Nanobody variants against a RelE/ParE family toxin

The target is a type II toxin-antitoxin system RelE/ParE family toxin from Hyphomicrobiales.

Target sequence: MECRIVFHAKAEAELEQLYEDIAERASPAVAWNFVVGIRDHCLGLSTFPQRGTERVEIMPGLRIIGYRRAVSIVFAVDGERVLILGIFYAGRNITPELLEERL

Starting nanobody: DVQLVESGGGLVQPGGSLRLSCAASGFIRNLQAMGWFRQAPGKEREFIGAIRWEDGETYYAISERGRFTISRDNSKNTLYLQMNSLRPEDTAVYYCAAAYLGGSLYRRPEFFDYWGQGTLVTVSS

Every structure and outcome here is a computed prediction, untested by experiment.

1. We compare each candidate with the reference, the best nanobody so far, beginning with the starting sequence. The first carries p.Arg108His and p.Asp113Leu in its CDR3 loop, where Arg108 hydrogen-bonds to target Tyr19 and Asp113 forms a salt bridge with target Arg39. This variant is predicted to bind far worse. It has no reliable placement on the toxin. Leucine cannot pair with a charge and histidine lacks arginine's reach, so either mutation could be responsible.

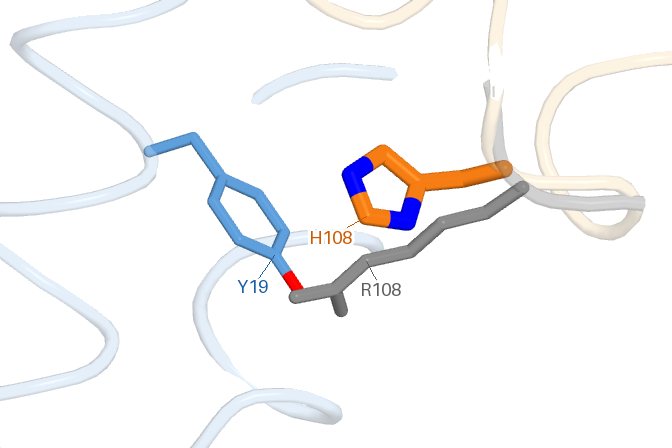
p.Arg108His near target Tyr19, overlaid on the reference pose, with the old side chain gray, the new one orange and the target blue. Here and below, any dashes link polar atoms that lie close in one sampled model; the discussion ignores those that don't recur across predictions.

2. Next come p.Tyr100Val and p.Ser104Thr, also in CDR3. Tyr100 lies against target Arg39 and Leu43, and Ser104 hydrogen-bonds to target Glu16. In silico, affinity declines relative to the reference. The new contacts are uncertain. Valine may be too short to cover the helix as the ring does, though we cannot separate its effect from threonine's.

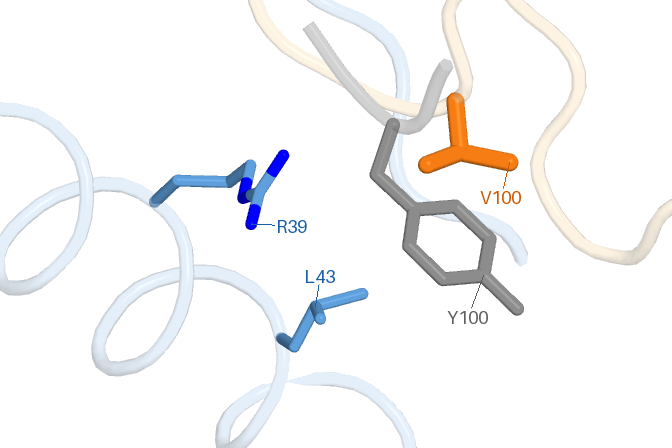
p.Tyr100Val beside target Arg39 and Leu43.

3. Here p.Tyr100Arg replaces the same ring, while p.Leu105Ile alters a CDR3 residue resting on target Glu16 and Tyr19. The prediction: a worse binder. Again the complex is too uncertain to inspect. Arginine might be repelled by target Arg39, and isoleucine, branching nearer the backbone, might fit less well than leucine.

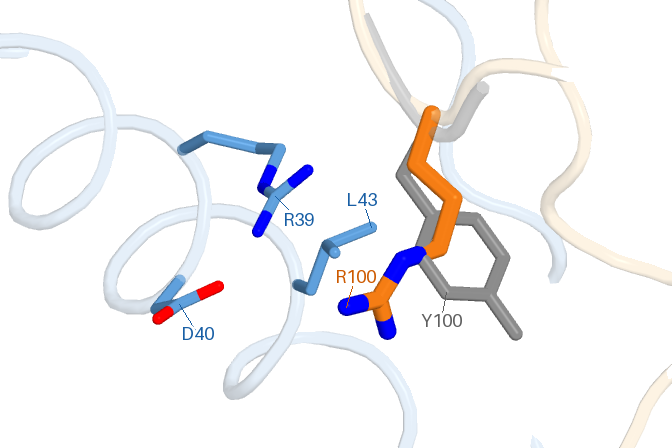
p.Tyr100Arg with target Arg39, Asp40 and Leu43.

4. Now p.Leu105Phe alone changes that leucine over target Glu16 and Tyr19. The predicted consequence for complex formation is a gain, and this becomes the reference. Phe105 keeps both contacts and adds target Leu15, Trp32 and Val35, so broader hydrophobic coverage probably helps in this version of the loop. Elsewhere, nanobody Leu101 reaches target Trp32 and nanobody Arg108 pairs with target Glu20, while nanobody Arg52 loses its packing against target Ala9 and Glu12.

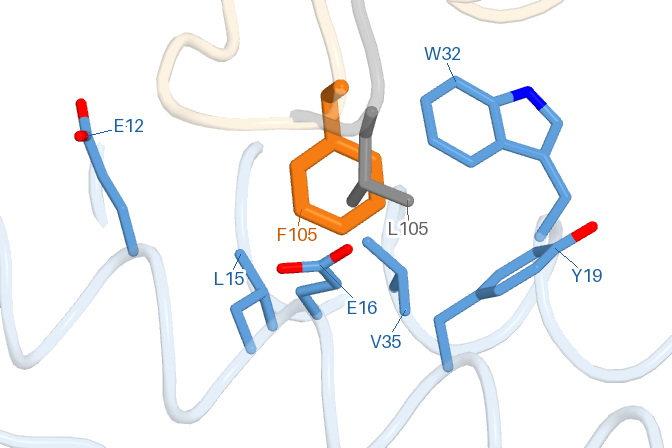
p.Leu105Phe among target Glu12, Leu15, Glu16, Tyr19, Trp32 and Val35.

5. This candidate combines p.Phe105Leu, removing that ring, with p.Glu110Gln, at a CDR3 residue that only grazes target Trp32. Its predicted affinity trails that of the reference. Leu105 retains only target Glu16, nanobody Leu101 loses target Leu15, and Gln110 grazes the tryptophan as before. Reduced packing around position 105 is the likelier cause.

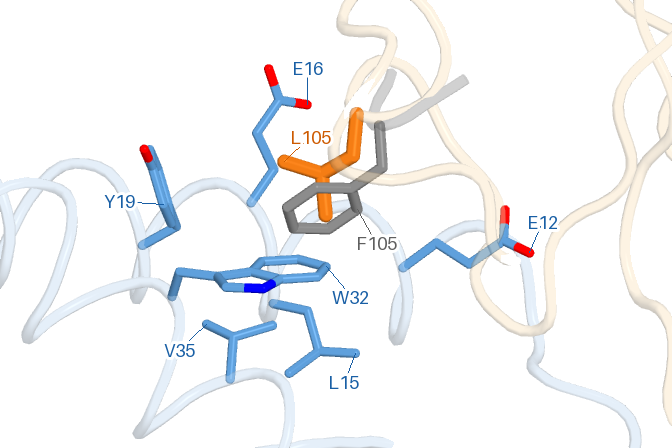
p.Phe105Leu among target Glu12, Leu15, Glu16, Tyr19, Trp32 and Val35.

6. We turn to p.Trp53Leu in CDR2 and p.Phe111Met in CDR3. Trp53 brushes target Arg4, while Phe111 sits against target Tyr19 and Trp32. The variant is predicted to bind about as well, so the reference stands. Leu53 makes no lasting contact, and Met111 keeps only target Trp32. Nearby packing shifts both ways: nanobody Arg108 picks up target Tyr19, for example, while nanobody Tyr100 loses target Arg39. These changes may roughly cancel.

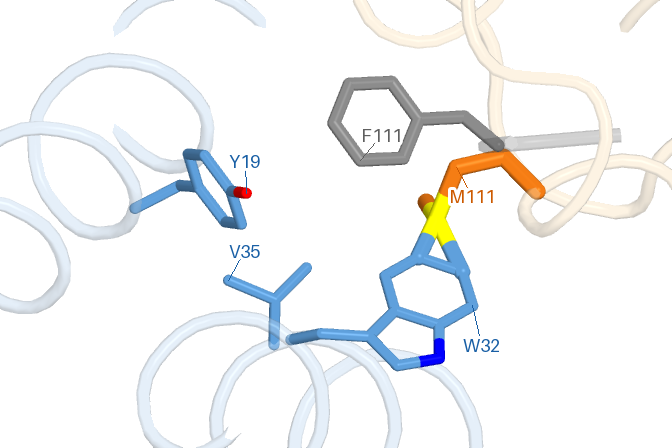
p.Phe111Met beside target Tyr19, Trp32 and Val35.

7. Now we see p.Glu110Gln by itself, changing the glutamate that skims target Trp32. In silico, affinity is on par with the reference, which we keep. Gln110 only brushes target Tyr19 and Trp32, so the charge at this edge seems to matter little. That also points to p.Phe105Leu as the cause of the decline in candidate 5.

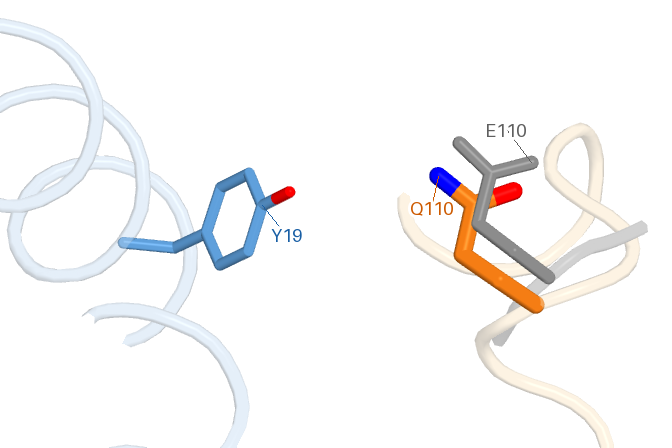
p.Glu110Gln near target Tyr19.

8. Here p.Glu110Gln comes with p.Tyr106Ala, at a CDR3 tyrosine with no consistent target contact. The predicted effect on complex formation is a large gain, and both mutations enter the reference. Ala106 has no consistent contact either, and Gln110 still just grazes target Trp32. Since glutamine alone makes no clear difference, the gain appears to depend on p.Tyr106Ala, alone or in concert with it. The contacts do not explain why, although a smaller side chain might let the loop settle more easily.

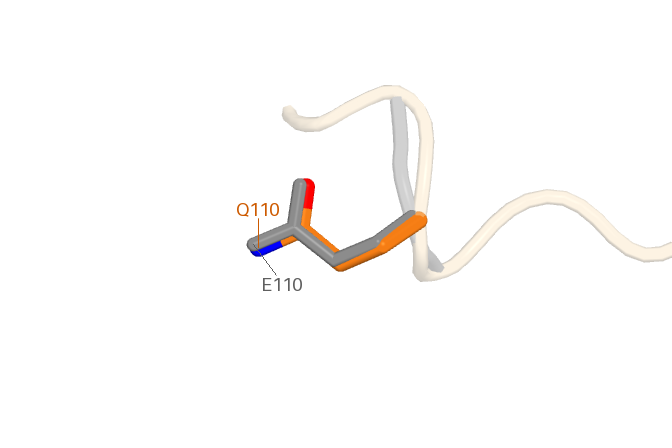
p.Glu110Gln, with no target residue close enough to draw.

9. The next pair is p.Arg108Tyr and p.Phe111Ala. In the current reference, Arg108 has no stable partner on the toxin, while Phe111 rests on target Tyr19 and Trp32. The predicted affinity falls short of the reference's. Tyr108 finds no stable partner either, and Ala111 keeps only target Trp32. Losing the ring at 111 plausibly outweighs new packing elsewhere, such as nanobody Leu101 on target Val35, but either mutation may contribute.

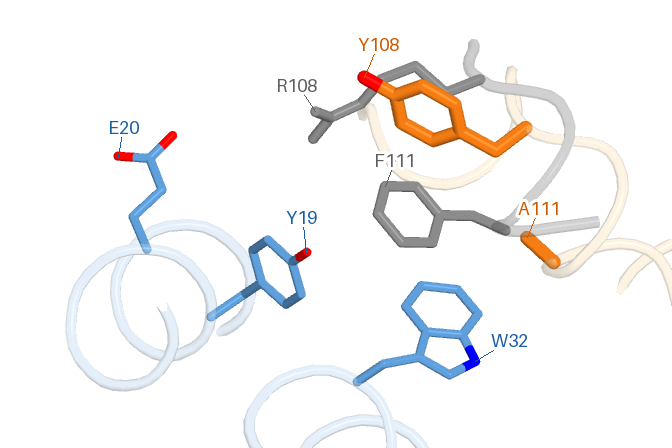
p.Phe111Ala and p.Arg108Tyr with target Tyr19, Glu20 and Trp32.

10. Now consider p.Ser104Gly with p.Phe105Leu. Ser104 hydrogen-bonds to target Glu16, and Phe105 covers target Leu15, Glu16, Tyr19, Trp32 and Val35. This variant is predicted to bind better, and both mutations carry forward. Gly104 hardly meets target Glu16, while Leu105 holds target Leu15, Glu16 and Tyr19. Among other shifts, nanobody Arg108 settles against target Tyr19 and nanobody Gln110 gains a backbone hydrogen bond to target Trp32. Recall that leucine fares worse in candidate 5. Glycine's flexibility, or the alanine now at 106, may let it sit differently here.

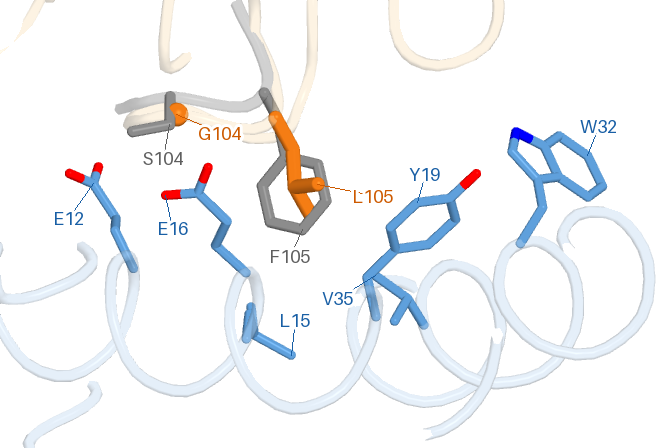
p.Phe105Leu and p.Ser104Gly with target Glu12, Leu15, Glu16, Tyr19, Trp32 and Val35.

11. This candidate carries p.Arg52Lys and p.Leu105Val. Arg52, in CDR2, hydrogen-bonds to the backbone of target Phe7 and forms a salt bridge with target Glu12. Leu105 lies on target Leu15, Glu16 and Tyr19. The prediction: a far worse binder. No dependable pose emerges. Lysine keeps the charge without arginine's hydrogen-bonding geometry, and valine stays hydrophobic without leucine's reach, so shape may matter at either site.

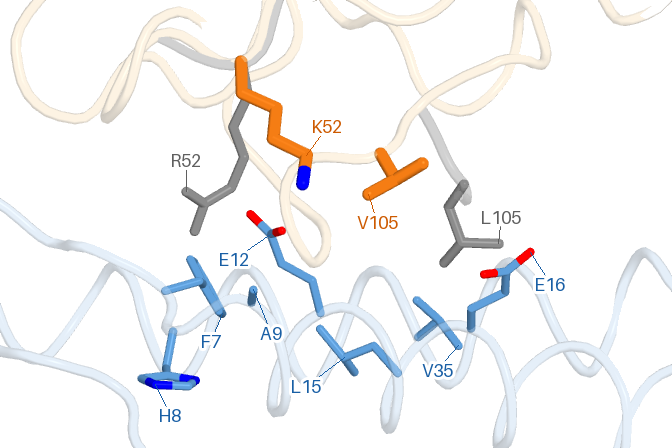
p.Leu105Val and p.Arg52Lys overlaid on the reference pose, with target Phe7, His8, Ala9, Glu12, Leu15, Glu16 and Val35.

12. Next are p.Arg108Gly and p.Asp113Asn. Arg108 now forms salt bridges with target Glu16 and Glu20 and leans on target Tyr19, while Asp113 pairs with target Arg39. In silico, affinity drops far below the reference's. The binding arrangement is uncertain, but neither new residue is charged, so lost salt bridges are a likely cause. As in candidate 1, we cannot tell which position matters more.

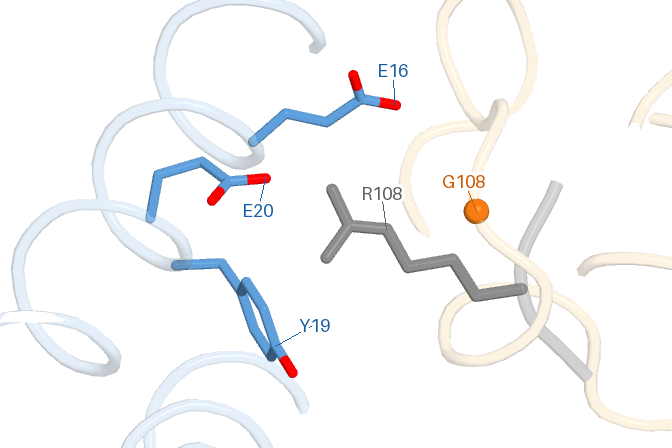
p.Arg108Gly beside target Glu16, Tyr19 and Glu20.

13. Here we have p.Gln32Val and p.Leu105Arg. Gln32, in CDR1, hydrogen-bonds to the backbone of target Ile5 and touches target Phe7, and Leu105 occupies its patch around target Leu15. The predicted consequence for complex formation is a large loss. There is no trustworthy complex to examine. Valine's side chain cannot make the hydrogen bond, and arginine may be poorly suited to a partly hydrophobic patch, despite the glutamate nearby.

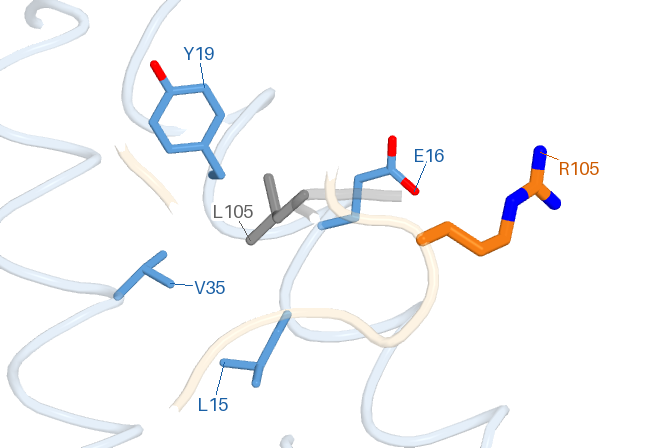
p.Leu105Arg overlaid on the reference pose, with target Leu15, Glu16, Tyr19 and Val35.

14. Take p.Arg52Met with p.Leu101Phe. Arg52 engages target Phe7 and Glu12, while Leu101, in CDR3, sits against target Phe7 and Arg39. The predicted affinity trails the reference's by a wide margin. Met52 loses the hydrogen bond and salt bridge, merely brushing target Glu12. Phe101 contacts target Leu15, Val35, Val36 and Arg39 but leaves target Phe7. The extra packing may fail to repay the lost polar bonds, or the ring may itself fit badly.

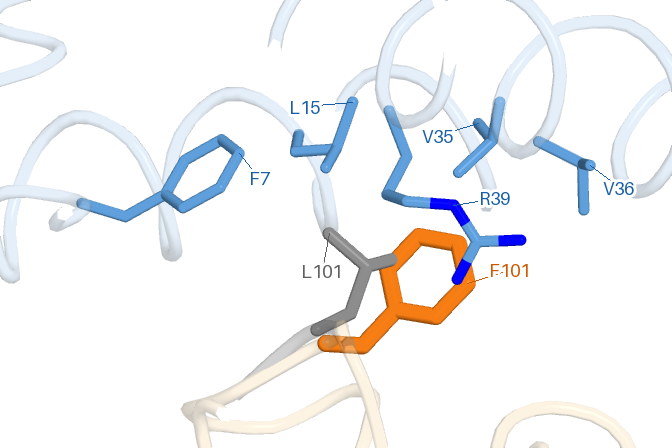
p.Leu101Phe among target Phe7, Leu15, Val35, Val36 and Arg39.

15. The mutation p.Ile28Leu changes a CDR1 residue with no persistent target contact. This variant is predicted to bind about as well, and the reference stays. Leu28 makes no persistent contact either, which probably explains why so mild an exchange is tolerated.

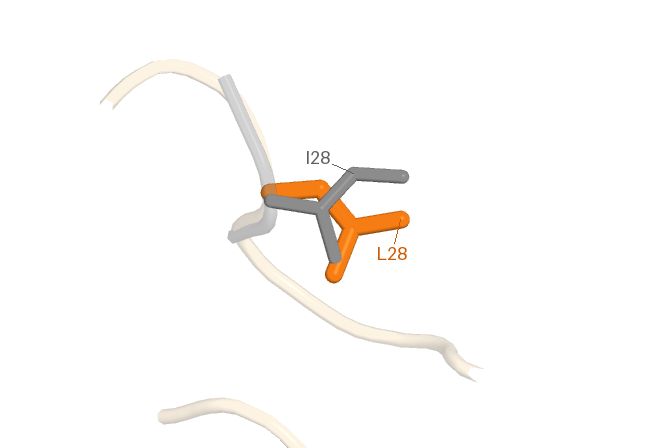
p.Ile28Leu, with no target residue near enough to show.

16. Now come p.Asn30Val in CDR1 and p.Glu54Asp in CDR2. Asn30 hydrogen-bonds to the backbone of target Ile5 and nestles against that residue and target Leu43. Glu54 forms a salt bridge with target Arg4 and touches target Val6. In silico, affinity declines steeply. The nanobody cannot be placed with confidence. Valine lacks the hydrogen-bonding amide and aspartate may be too short for the salt bridge, so either could account for the loss.

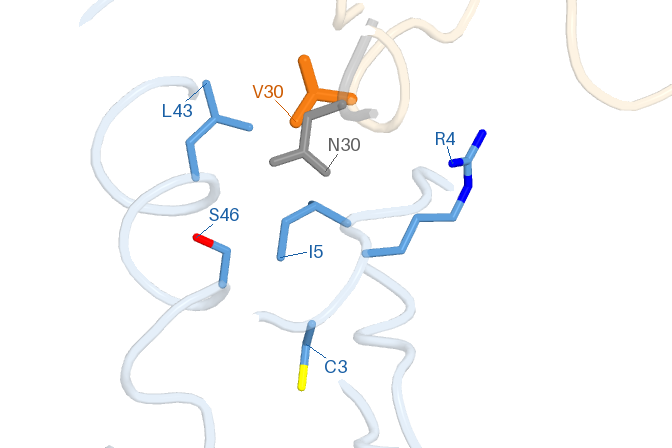
p.Asn30Val with target Cys3, Arg4, Ile5, Leu43 and Ser46.

The best design overall is candidate 10, predicted to bind far better than the starting nanobody, with a confidently modelled interface. It carries p.Ser104Gly, p.Tyr106Ala and p.Glu110Gln, and position 105 is back to leucine.

Final nanobody: DVQLVESGGGLVQPGGSLRLSCAASGFIRNLQAMGWFRQAPGKEREFIGAIRWEDGETYYAISERGRFTISRDNSKNTLYLQMNSLRPEDTAVYYCAAAYLGGGLARRPQFFDYWGQGTLVTVSS

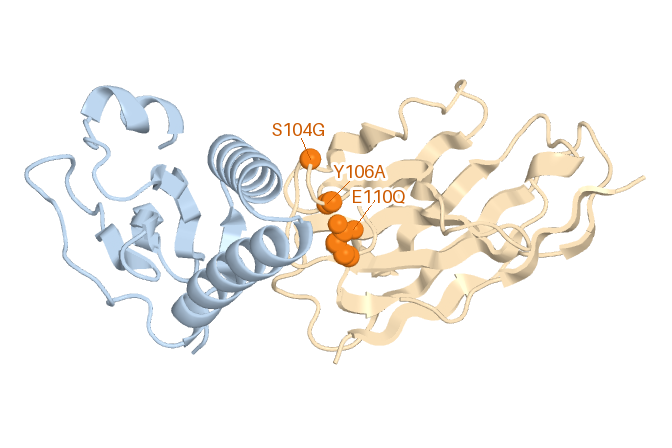
The final complex, with the target pale blue, the nanobody pale orange and the side chains that differ from the start as orange spheres.

So what does this toxin want from a binder? Along its first strand and the start of the following helix, the predictions favor polar side chains of the right length. The amides of nanobody Asn30 and Gln32 bond to the backbone of target Ile5. Nanobody Arg52 engages target Phe7 and Glu12, and nanobody Glu54 pairs with target Arg4.

Across the helices, the predictions favor hydrophobic bulk at nanobody Tyr100, Leu101, Leu105 and Phe111, flanked by complementary charges: nanobody Arg108 for target Glu16 and Glu20, and nanobody Asp113 for target Arg39. Methionine appears tolerated at 111. At 105, phenylalanine is favored in the starting loop, while the best combination places leucine between small neighbours, Gly104 and Ala106.

The predictions argue against removing those amides and charges, shrinking positions 100 or 111 sharply, or putting arginine or a beta-branched residue at 100 or 105. These warnings all come from paired mutations, so each is firmer for the pair than for either position alone.